The target is prebacteriocin from Loigolactobacillus rennini, or possibly one domain of it. Bacteriocins are antibacterial peptides and proteins that bacteria make.

Target sequence: MAVMAKQAKAEQLMAQLSAAYSDSVVKRLPILRDYLLKAASGLNRSGDAALVASKLYQKLALYQSVHKQAMPPAIALLQQQLKKQALKYDATAIIATLFPFWL

The binder is a nanobody, a single antibody domain that meets its target mainly through three loops, CDR1, CDR2 and CDR3. Residues are numbered sequentially along each chain, not by an antibody scheme.

Starting design: EVQLVESGGGLVQAGGSLRLSCAASGSISNSFLQRWYRQAPGKQRELVASIFPDGITNYVDSVKGRFTISRDNAENTLYLQMNSLKPEDTAVYYCWDLDPGGSYSIYWGQGTQVTVSS

Modelled complex:
Amino acid sequence: MAVMAKQAKAEQLMAQLSAAYSDSVVKRLPILRDYLLKAASGLNRSGDAALVASKLYQKLALYQSVHKQAMPPAIALLQQQLKKQALKYDATAIIATLFPFWL
Amino acid sequence: EVQLVESGGGLVQAGGSLRLSCAASGSISNSFLQRWYRQAPGKQRELVASIFPDGITNYVDSVKGRFTISRDNAENTLYLQMNSLKPEDTAVYYCWDLDPGGSYSIYWGQGTQVTVSS
């Protein structure tokens, strides 16, 4: 059960990366294409969708801050998809952040 | 729709070589990730090798240094060069393709038998 759920999340993220990679605007942005391929390669090796999504989300945020331009719509969609995939890693950080104040 | 047909399997002595081909009925230039899998009798299907559009490859440890995955977009063909074959490489080999056309379509070939005699 857990192995099949992990595989399904990895397959979903791989498809999301593929869709972003194939976008006509993204095809002209070599830095973003490289980020997508490296994330996909890491995902292919580890199968850890949440970790890969978290790392790629951080890279995209840095790219956006440096380039000071609106992200292509395909990347903006991917950013939302990555945020959803990464929530499992953020759950522990959210709990730890709230724990000292509420107990 | 893409159909995948493997060929190049057969009987070979240990230490020998085979080259498997996976011919696609449509363009593979849009494929994002291609793989070879194998299934030995009584065992689960296992990943053997993967290739991405930029040429990055991955292999299962048991075949590293012996097998090479490659692709030829002009010929719409995926390859697996298998050298230094061992009896434990005996399996049905399947090609696999993720279509980047946004449909989440995964395509499998029918398989080709590889038999390595000791």

The complexes described here are models, and every stated effect on binding comes from a computed judgement of the interface, not from a laboratory measurement.

The starting design sits on a helical surface of the target. One stretch runs from E11 to S22 and another from L37 to R45, with L77 close by. The surface is largely nonpolar, with small residues such as A15, S18 and A40 between larger ones such as M14, L17, Y21 and L37. Polar N44 and charged E11 and R45 lie toward its margins.

In CDR1, binder F32 rests among M14, L17, S18, Y21, L37 and A40 of the target. Its neighbor L33 meets M14, and binder R35 hydrogen-bonds to N44. In CDR2, F52 covers M14, A40, S41 and N44, P53 lies against Y21, and D54 against L37, while S50 and N58 hydrogen-bond to N44. In CDR3, L98 touches M14 and Y104 touches A15.

## Y104W

The first mutant replaces the CDR3 tyrosine at 104 with tryptophan, and predicted binding is greatly reduced. In the starting design, Y104 lies against the target's small A15. With W104 the model finds no placement it can trust, so there are no new contacts to compare. Tryptophan is also aromatic but larger, and its extra bulk may be hard to fit here. Y104 stays.

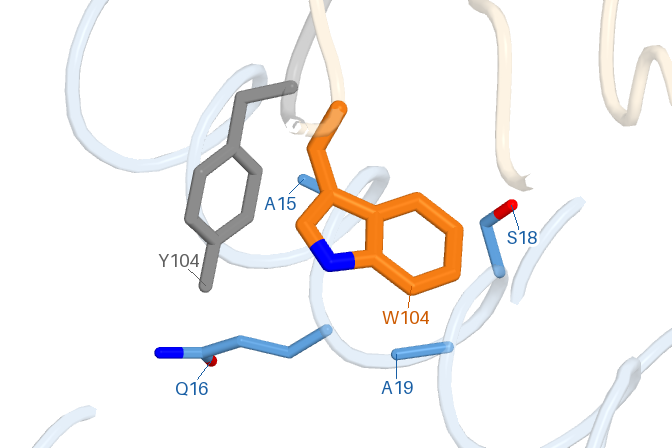
Close-up of Y104W, with the old side chain in gray, the new one in orange, and target residues including A15, S18 and A19 in blue. Each close-up shows one of several predicted models, with close polar atoms joined by dashes; only those that persist from model to model count as bonds in the text.

## P53E

In CDR2, P53 becomes glutamate. This mutant is much less likely to bind, by the model. P53 offers Y21 of the target a compact, nonpolar surface; E53 would bring a longer, negatively charged chain to the same spot. No reliable pose emerges, so the fate of that contact is unknown. A likely reason for the drop is that a charged group is a poor substitute for a nonpolar one beside the tyrosine ring. The swap is dropped.

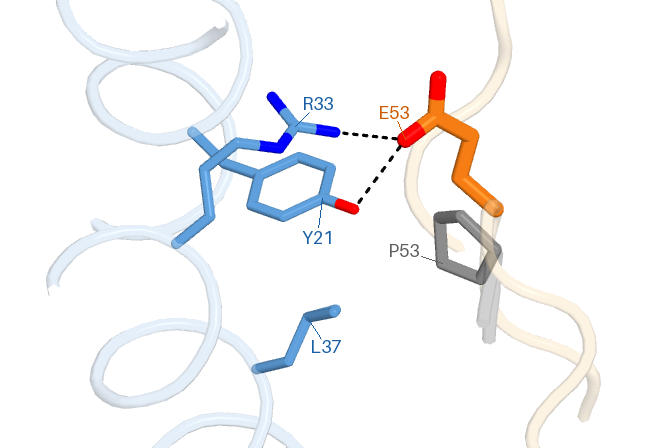
Close-up of P53E, with target residues Y21, R33 and L37 drawn.

## P53V and Y104R

Two positions change together: P53 to valine in CDR2 and Y104 to arginine in CDR3. The modelled interaction gets stronger. V53 keeps the contact with the target's Y21, while R104 leaves A15 and only grazes A19 and S22. Valine probably suits its site because it is still small and nonpolar. The light contacts of R104 do not show what it adds, and the pair cannot be divided into separate contributions. V53 and R104 both enter the working design.

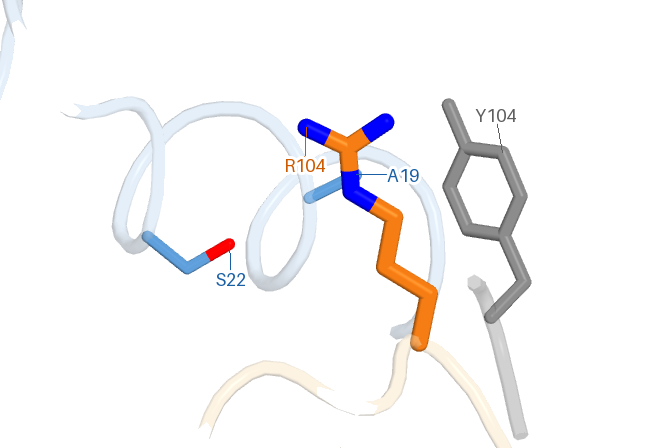
Close-up of Y104R, with the old binder laid onto the new pose and target residues A19 and S22 drawn.

## N58D

Here a single CDR2 residue, N58, turns into aspartate. The predicted effect is positive. In the working design, N58 only skims N44 and R45 of the target, and D58 does the same, so the contacts themselves hardly change. What does change is charge: aspartate is negative and the target's R45 is positive, and their attraction may account for the gain. D58 is carried forward.

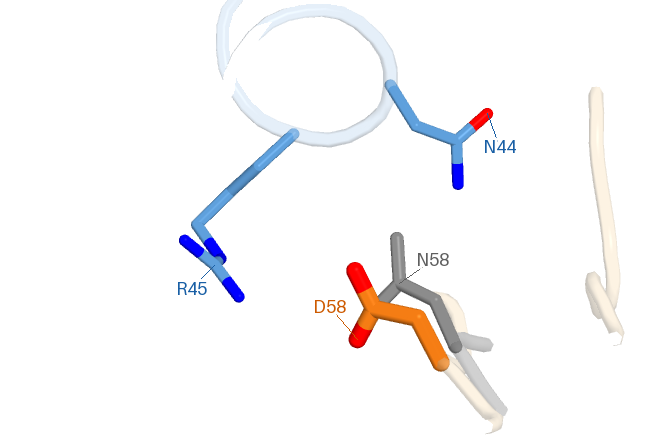
Close-up of N58D, with target residues N44 and R45 drawn.

## F32P, L98F and I106R

This mutant combines F32P in CDR1 with L98F and I106R in CDR3, and is predicted to weaken binding by a large margin. The binder shifts on the target. P32 keeps only Y21 and L37 from the wide patch F32 covered. F98 spreads over M14, L17, S18, Y21 and A40, and its backbone hydrogen-bonds to S18. R106 finds no steady partner, where I106 had lightly touched E11.

Elsewhere, binder R35 gains a salt bridge with the target's E11 and a contact with M14, and Y37 hydrogen-bonds to E11. In exchange, V53 loses Y21, D54 loses L37, and D99 loses its hydrogen bond to S18. The smaller, non-aromatic P32 may leave too much of the nonpolar patch uncovered, but three swaps at once prevent a firm assignment. The working design is unchanged.

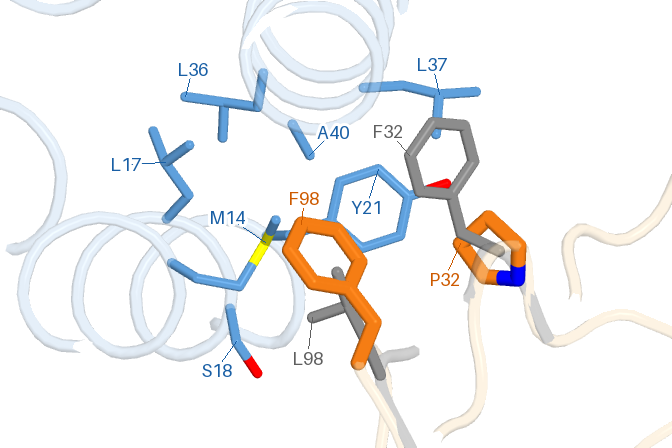
Close-up of L98F and F32P, with the old binder laid onto the new pose and target residues including M14, Y21, L37 and A40 drawn.

## Q34L and V53P

Q34 in CDR1 becomes leucine, and V53 returns to the proline of the starting design. Predicted binding is greatly reduced. Neither Q34 nor L34 has a steady contact with the target. P53 still meets Y21 and adds L37, and D58 now forms a salt bridge with the target's R45; the one listed loss is L98's contact with A15. These contacts do not explain so large a drop, nor do they show which swap causes it. V53 and Q34 remain.

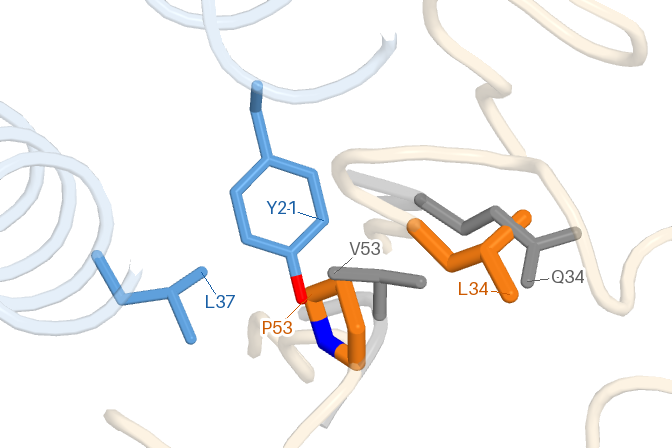
Close-up of V53P and Q34L, with target residues Y21 and L37 drawn.

## F32L, R35Y and W96L

Three binder residues change: F32 to leucine and R35 to tyrosine in CDR1, and W96 to leucine in CDR3. By the model, this mutant is much less likely to bind. F32 had filled the nonpolar patch from M14 to A40, R35 had hydrogen-bonded to the target's N44, and W96 had made no steady contact. The model gives no dependable placement for the replacements. Loss of the aromatic ring at 32 may contribute, but the swaps cannot be told apart. None is kept.

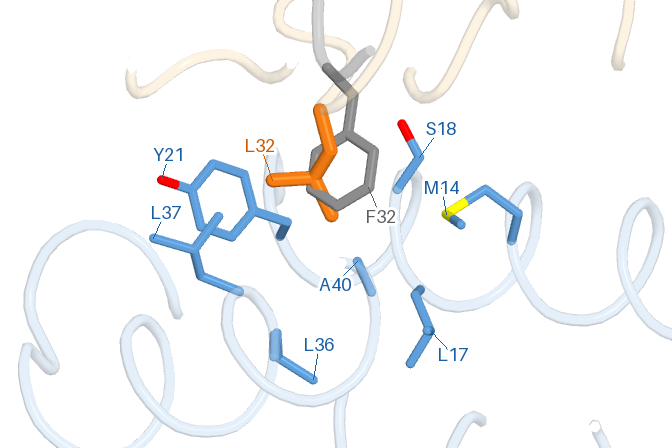
Close-up of F32L, with target residues including M14, L17, Y21, L37 and A40 drawn.

## F32W and F52V

Both phenylalanines at the center of the interface are replaced, F32 by tryptophan and F52 by valine. The predicted effect is strongly negative. F32 spans the patch around M14, L17, Y21 and L37, while F52 lies over A40, S41 and N44 of the target. No trustworthy pose shows where W32 and V52 would go. One ring grows and the other side chain shrinks, so a mismatch in size is a plausible cause, though not one the model can confirm. Both phenylalanines stay.

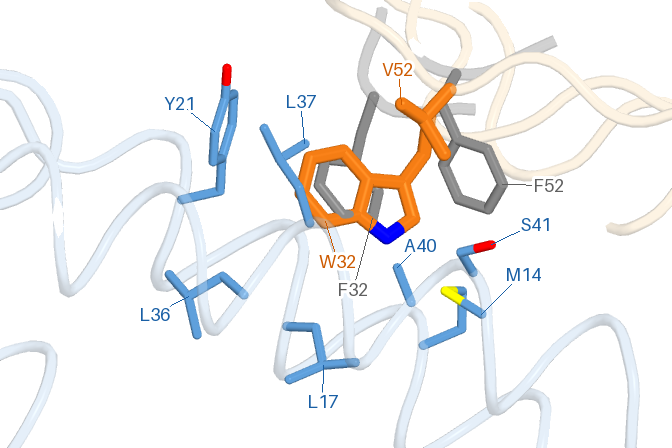
Close-up of F32W and F52V, with target residues including M14, L17, L37, A40 and S41 drawn.

## F32L, D54S and D99N

One residue in each loop changes: F32L in CDR1, D54S in CDR2 and D99N in CDR3. The model predicts much weaker binding. L32 holds on to S18 and Y21 but loses M14, L17, L37 and A40. S54 has only a faint contact with the target's L37, and N99 loses the hydrogen bond D99 made to S18. New contacts, a hydrogen bond from N30 to K27 and P100 against S22, do not make up for this in the prediction. The smaller leucine probably covers too little of the patch, although the other two swaps may share the blame. All three are discarded.

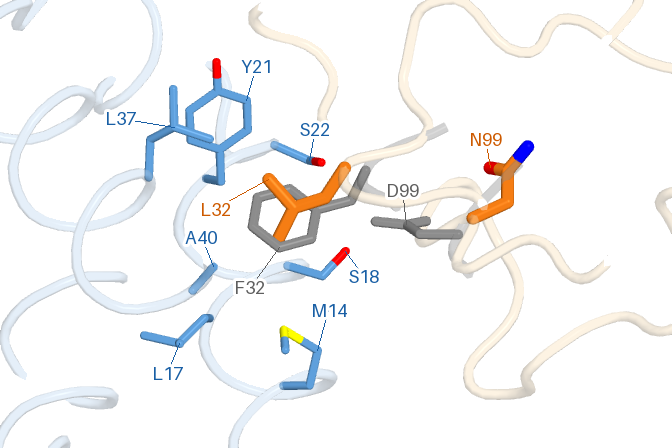
Close-up of F32L and D99N, with target residues including M14, S18, Y21, L37 and A40 drawn.

## F52K and D99P

Lysine replaces F52 in CDR2, and proline replaces D99 in CDR3. Predicted binding is reduced, though not as severely as in the previous mutant. K52 reaches L37, A40 and S41 and hydrogen-bonds to S41, but gives up N44. The backbone of P99 hydrogen-bonds to the target's S18, replacing the bond from D99, and the backbone of G101 adds bonds to S18 and S22. Meanwhile F32 loses L37 and L98 loses S18.

Added hydrogen bonds therefore do not guarantee a better prediction. A charged lysine may be a poor trade for an aromatic ring on this largely nonpolar surface, but the effect of D99P is not isolated. Neither swap is carried forward.

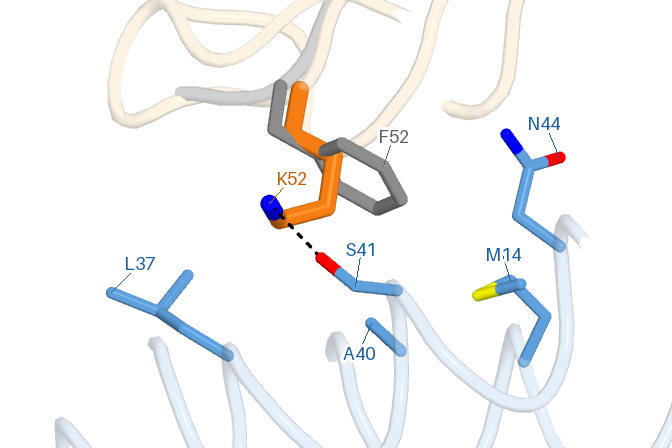
Close-up of F52K, with target residues M14, L37, A40, S41 and N44 drawn.

## F52D and W96N

F52 becomes aspartate and W96 becomes asparagine. This mutant is predicted to weaken binding greatly, and the binder moves on the target. D52 touches L37 but no longer A40, S41 or N44. Residue 96 has no steady contact before or after. In the shifted pose F32 reaches L36, R35 forms a salt bridge with the target's E11, and Y37 hydrogen-bonds to E11. The cost is R35's bond to N44, D54's contact with L37 and L98's contact with A15. A short, charged side chain probably cannot replace the broad nonpolar cover of F52, though W96N could also matter. The working design keeps F52 and W96.

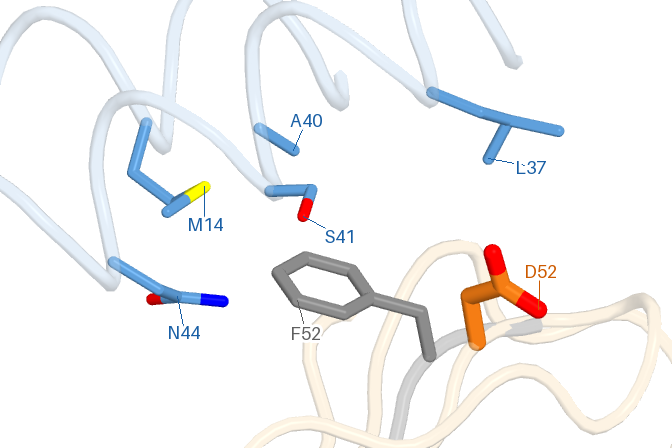
Close-up of F52D, with target residues M14, L37, A40, S41 and N44 drawn.

## L33I, V53P and D58W

This mutant joins L33I in CDR1 to V53P and D58W in CDR2. The modelled interaction becomes much weaker. Before the change, L33 touches the target's M14, V53 touches Y21, and D58 lies near N44 and R45. Afterward, no pose is reliable enough to read. Tryptophan at 58 removes the negative charge beside the target's positive R45, which may hurt, but the other swaps could be just as important. L33, V53 and D58 are retained.

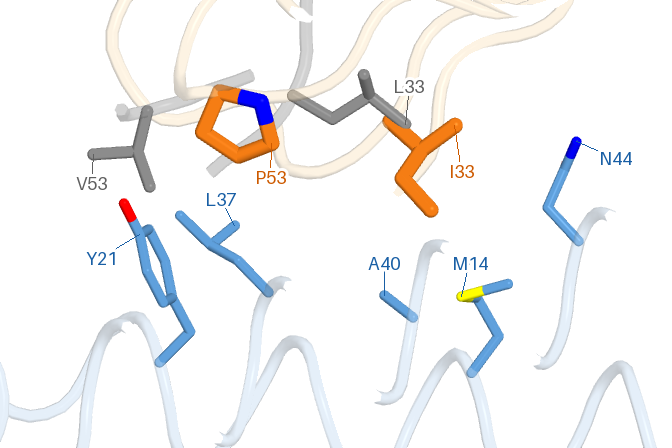
Close-up of V53P and L33I, with target residues including M14, Y21, L37 and N44 drawn.

## D54N and L98A

D54 in CDR2 becomes asparagine and L98 in CDR3 becomes alanine. By the model, binding is much less likely. N54 keeps D54's contact with the target's L37. A98 loses M14 and A15 and retains only a weak touch on S18, and the hydrogen bond from D99 to S18 disappears too. Alanine is probably too small to fill leucine's place, although a part played by the lost charge at 54 cannot be excluded. Both swaps are set aside.

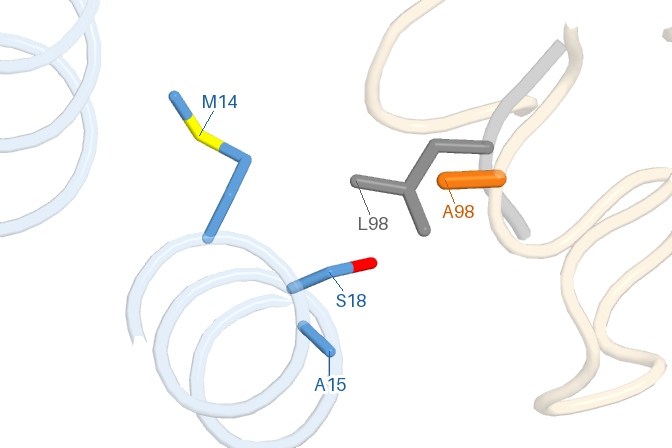
Close-up of L98A, with target residues M14, A15 and S18 drawn.

## F52M and L98R

Methionine takes the place of F52, and arginine that of L98. Predicted binding is essentially unchanged. M52 keeps A40 but loses S41 and N44, and F32 loses L37. R98 stays against M14, gives up A15 and S18, and forms a salt bridge with the target's E11. L33 also reaches N44, and D58 pairs with R45. The attraction between R98 and oppositely charged E11 may offset the lost nonpolar cover. With no gain predicted, F52 and L98 remain.

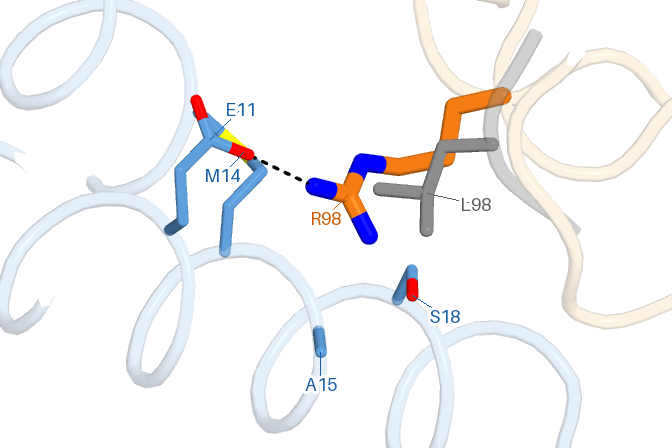
Close-up of L98R, with target residues E11, M14, A15 and S18 drawn.

## V53G and G55D

Within CDR2, V53 is cut back to glycine and G55 is built out to aspartate. Predicted binding is greatly reduced. G53 makes only slight contact with Y21 and L37, and D55 touches nothing steadily. Binder D54 gains a salt bridge with the target's K38 but also comes close to D34, which carries the same charge. D58 gains a hydrogen bond to N44, while L98 loses A15. Glycine has no side chain to cover Y21, a probable part of the problem, though G55D may add to it. Neither swap is adopted.

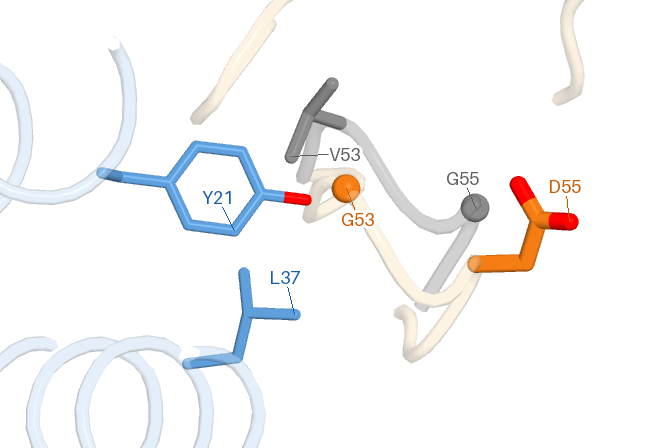
Close-up of V53G and G55D, with target residues Y21 and L37 drawn.

## F52I

This time F52 changes alone, to isoleucine. The mutant is less likely to bind, by the model. I52 keeps S41 but loses A40 and N44. The effect extends to its neighbors: F32 no longer meets L37, and L98 no longer meets S18. Isoleucine is nonpolar like phenylalanine, so nonpolar character alone seems insufficient; the larger aromatic ring probably gives better cover. F52 stays.

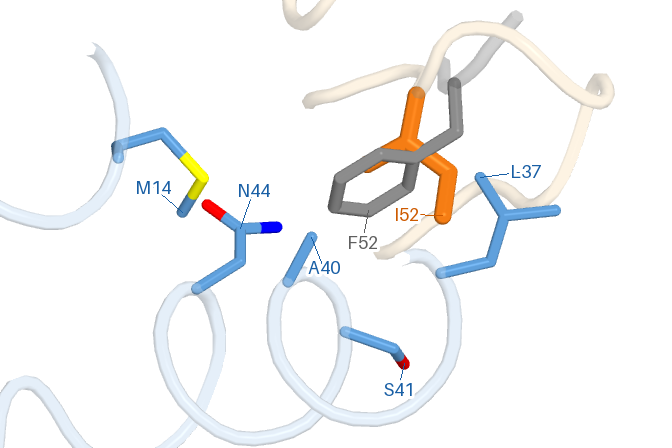
Close-up of F52I, with target residues M14, L37, A40, S41 and N44 drawn.

## L33D and D54E

L33 in CDR1 becomes aspartate, and D54 in CDR2 becomes glutamate. The predicted effect is negative, and large. L33 had rested on the target's M14 and D54 on L37; the mutant yields no pose worth interpreting. Placing a negative charge where leucine met nonpolar M14 is a plausible cause, but the longer acid at 54 is not ruled out. The working design keeps L33 and D54.

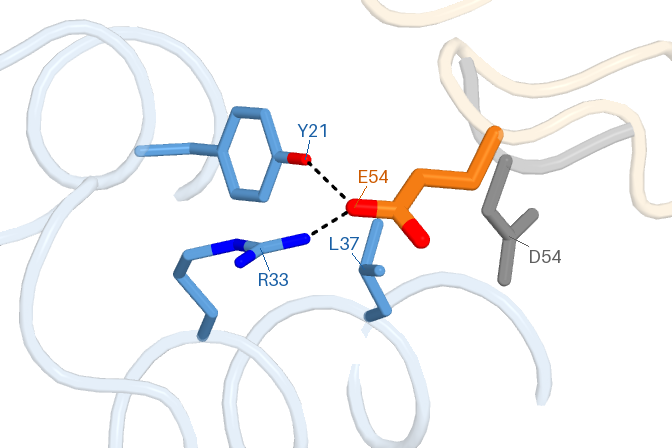
Close-up of D54E, with target residues Y21, R33 and L37 drawn.

## D99P, P100L and G102W

Three nearby CDR3 residues change together: D99 to proline, P100 to leucine and G102 to tryptophan. This mutant is predicted to strengthen binding. P99 replaces the hydrogen bond from D99 to the target's S18 with one from its own backbone. L100, where proline had no steady contact, now lies against S22. W102 covers A19 and L77, which glycine did not reach.

Between them, the backbone of G101 hydrogen-bonds to S18 and to the backbone of A19. L98 loses S18, a modest price. The larger nonpolar side chains at 100 and 102 probably help by covering more of the target, but the three swaps are not separated. P99, L100 and W102 all join the working design.

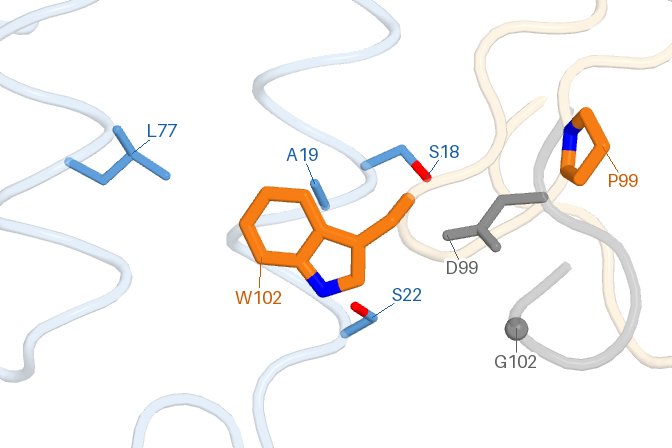
Close-up of D99P and G102W, with target residues S18, A19, S22 and L77 drawn.

## P99N

The newly placed P99 is swapped for asparagine, with nothing else altered. Predicted binding is greatly reduced. N99 has no steady contact with the target, so the backbone hydrogen bond to S18 is gone. Both of G101's backbone bonds, to S18 and A19, vanish as well, and F32 loses L17. L100 gains S18, which does not compensate. Asparagine is polar, yet here it finds no partner, and the lost loop contacts probably explain the drop. P99 is kept.

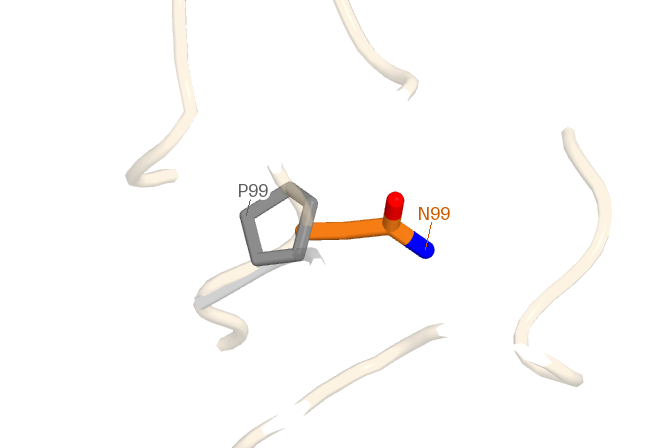
Close-up of P99N, where no target residue is close enough to be drawn.

## The design that remains

The best design overall is the one reached with D99P, P100L and G102W, which also carries P53V, Y104R and N58D. Its predicted binding is far better than that of the starting design, and its modelled interface is a confident one. D58 now forms a salt bridge with the target's R45, and I106 rests against E11.

Final design: EVQLVESGGGLVQAGGSLRLSCAASGSISNSFLQRWYRQAPGKQRELVASIFVDGITDYVDSVKGRFTISRDNAENTLYLQMNSLKPEDTAVYYCWDLPLGWSRSIYWGQGTQVTVSS

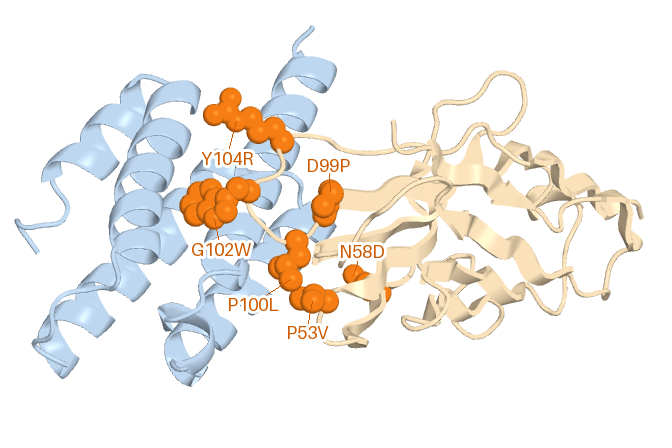
The whole final complex, with the target in pale blue, the binder in pale orange, and the side chains that differ from the start as orange spheres.

## What this target wants from a binder

The predictions favor a broad nonpolar center. F32 fills the patch formed by M14, L17, S18, Y21, L37 and A40, and every mutant that replaces it fares far worse, though always alongside other swaps. F52 also favors its aromatic ring: isoleucine alone is worse, while methionine breaks even only together with L98R. L33 and L98 support this center. Leucine is the safest choice at both, although arginine at 98 may be tolerated where it can pair with E11.

At 53, a small nonpolar side chain facing Y21 is favored. Valine belongs to the best design, and glutamate is strongly disfavored. Proline served in the starting design but does poorly in later combinations.

Charge helps at the margins, where it has a partner. Aspartate at 58 suits R45 and improves the prediction on its own. R35 is worth keeping for its hydrogen bond to N44, and D54 for its place beside L37, though the evidence at both comes only from combined swaps.

In CDR3, the predictions favor P99, L100 and W102 as a set, with backbone hydrogen bonds to S18 and A19 and nonpolar cover over S22, A19 and L77. Only P99 has been tested alone within that set, and asparagine there is costly. At 104, arginine is acceptable in the best design, while tryptophan in the starting design is not favored.

The things to avoid are charge in the nonpolar center, side chains too small to cover it, and the assumption that a new hydrogen bond or salt bridge will repay lost nonpolar contact.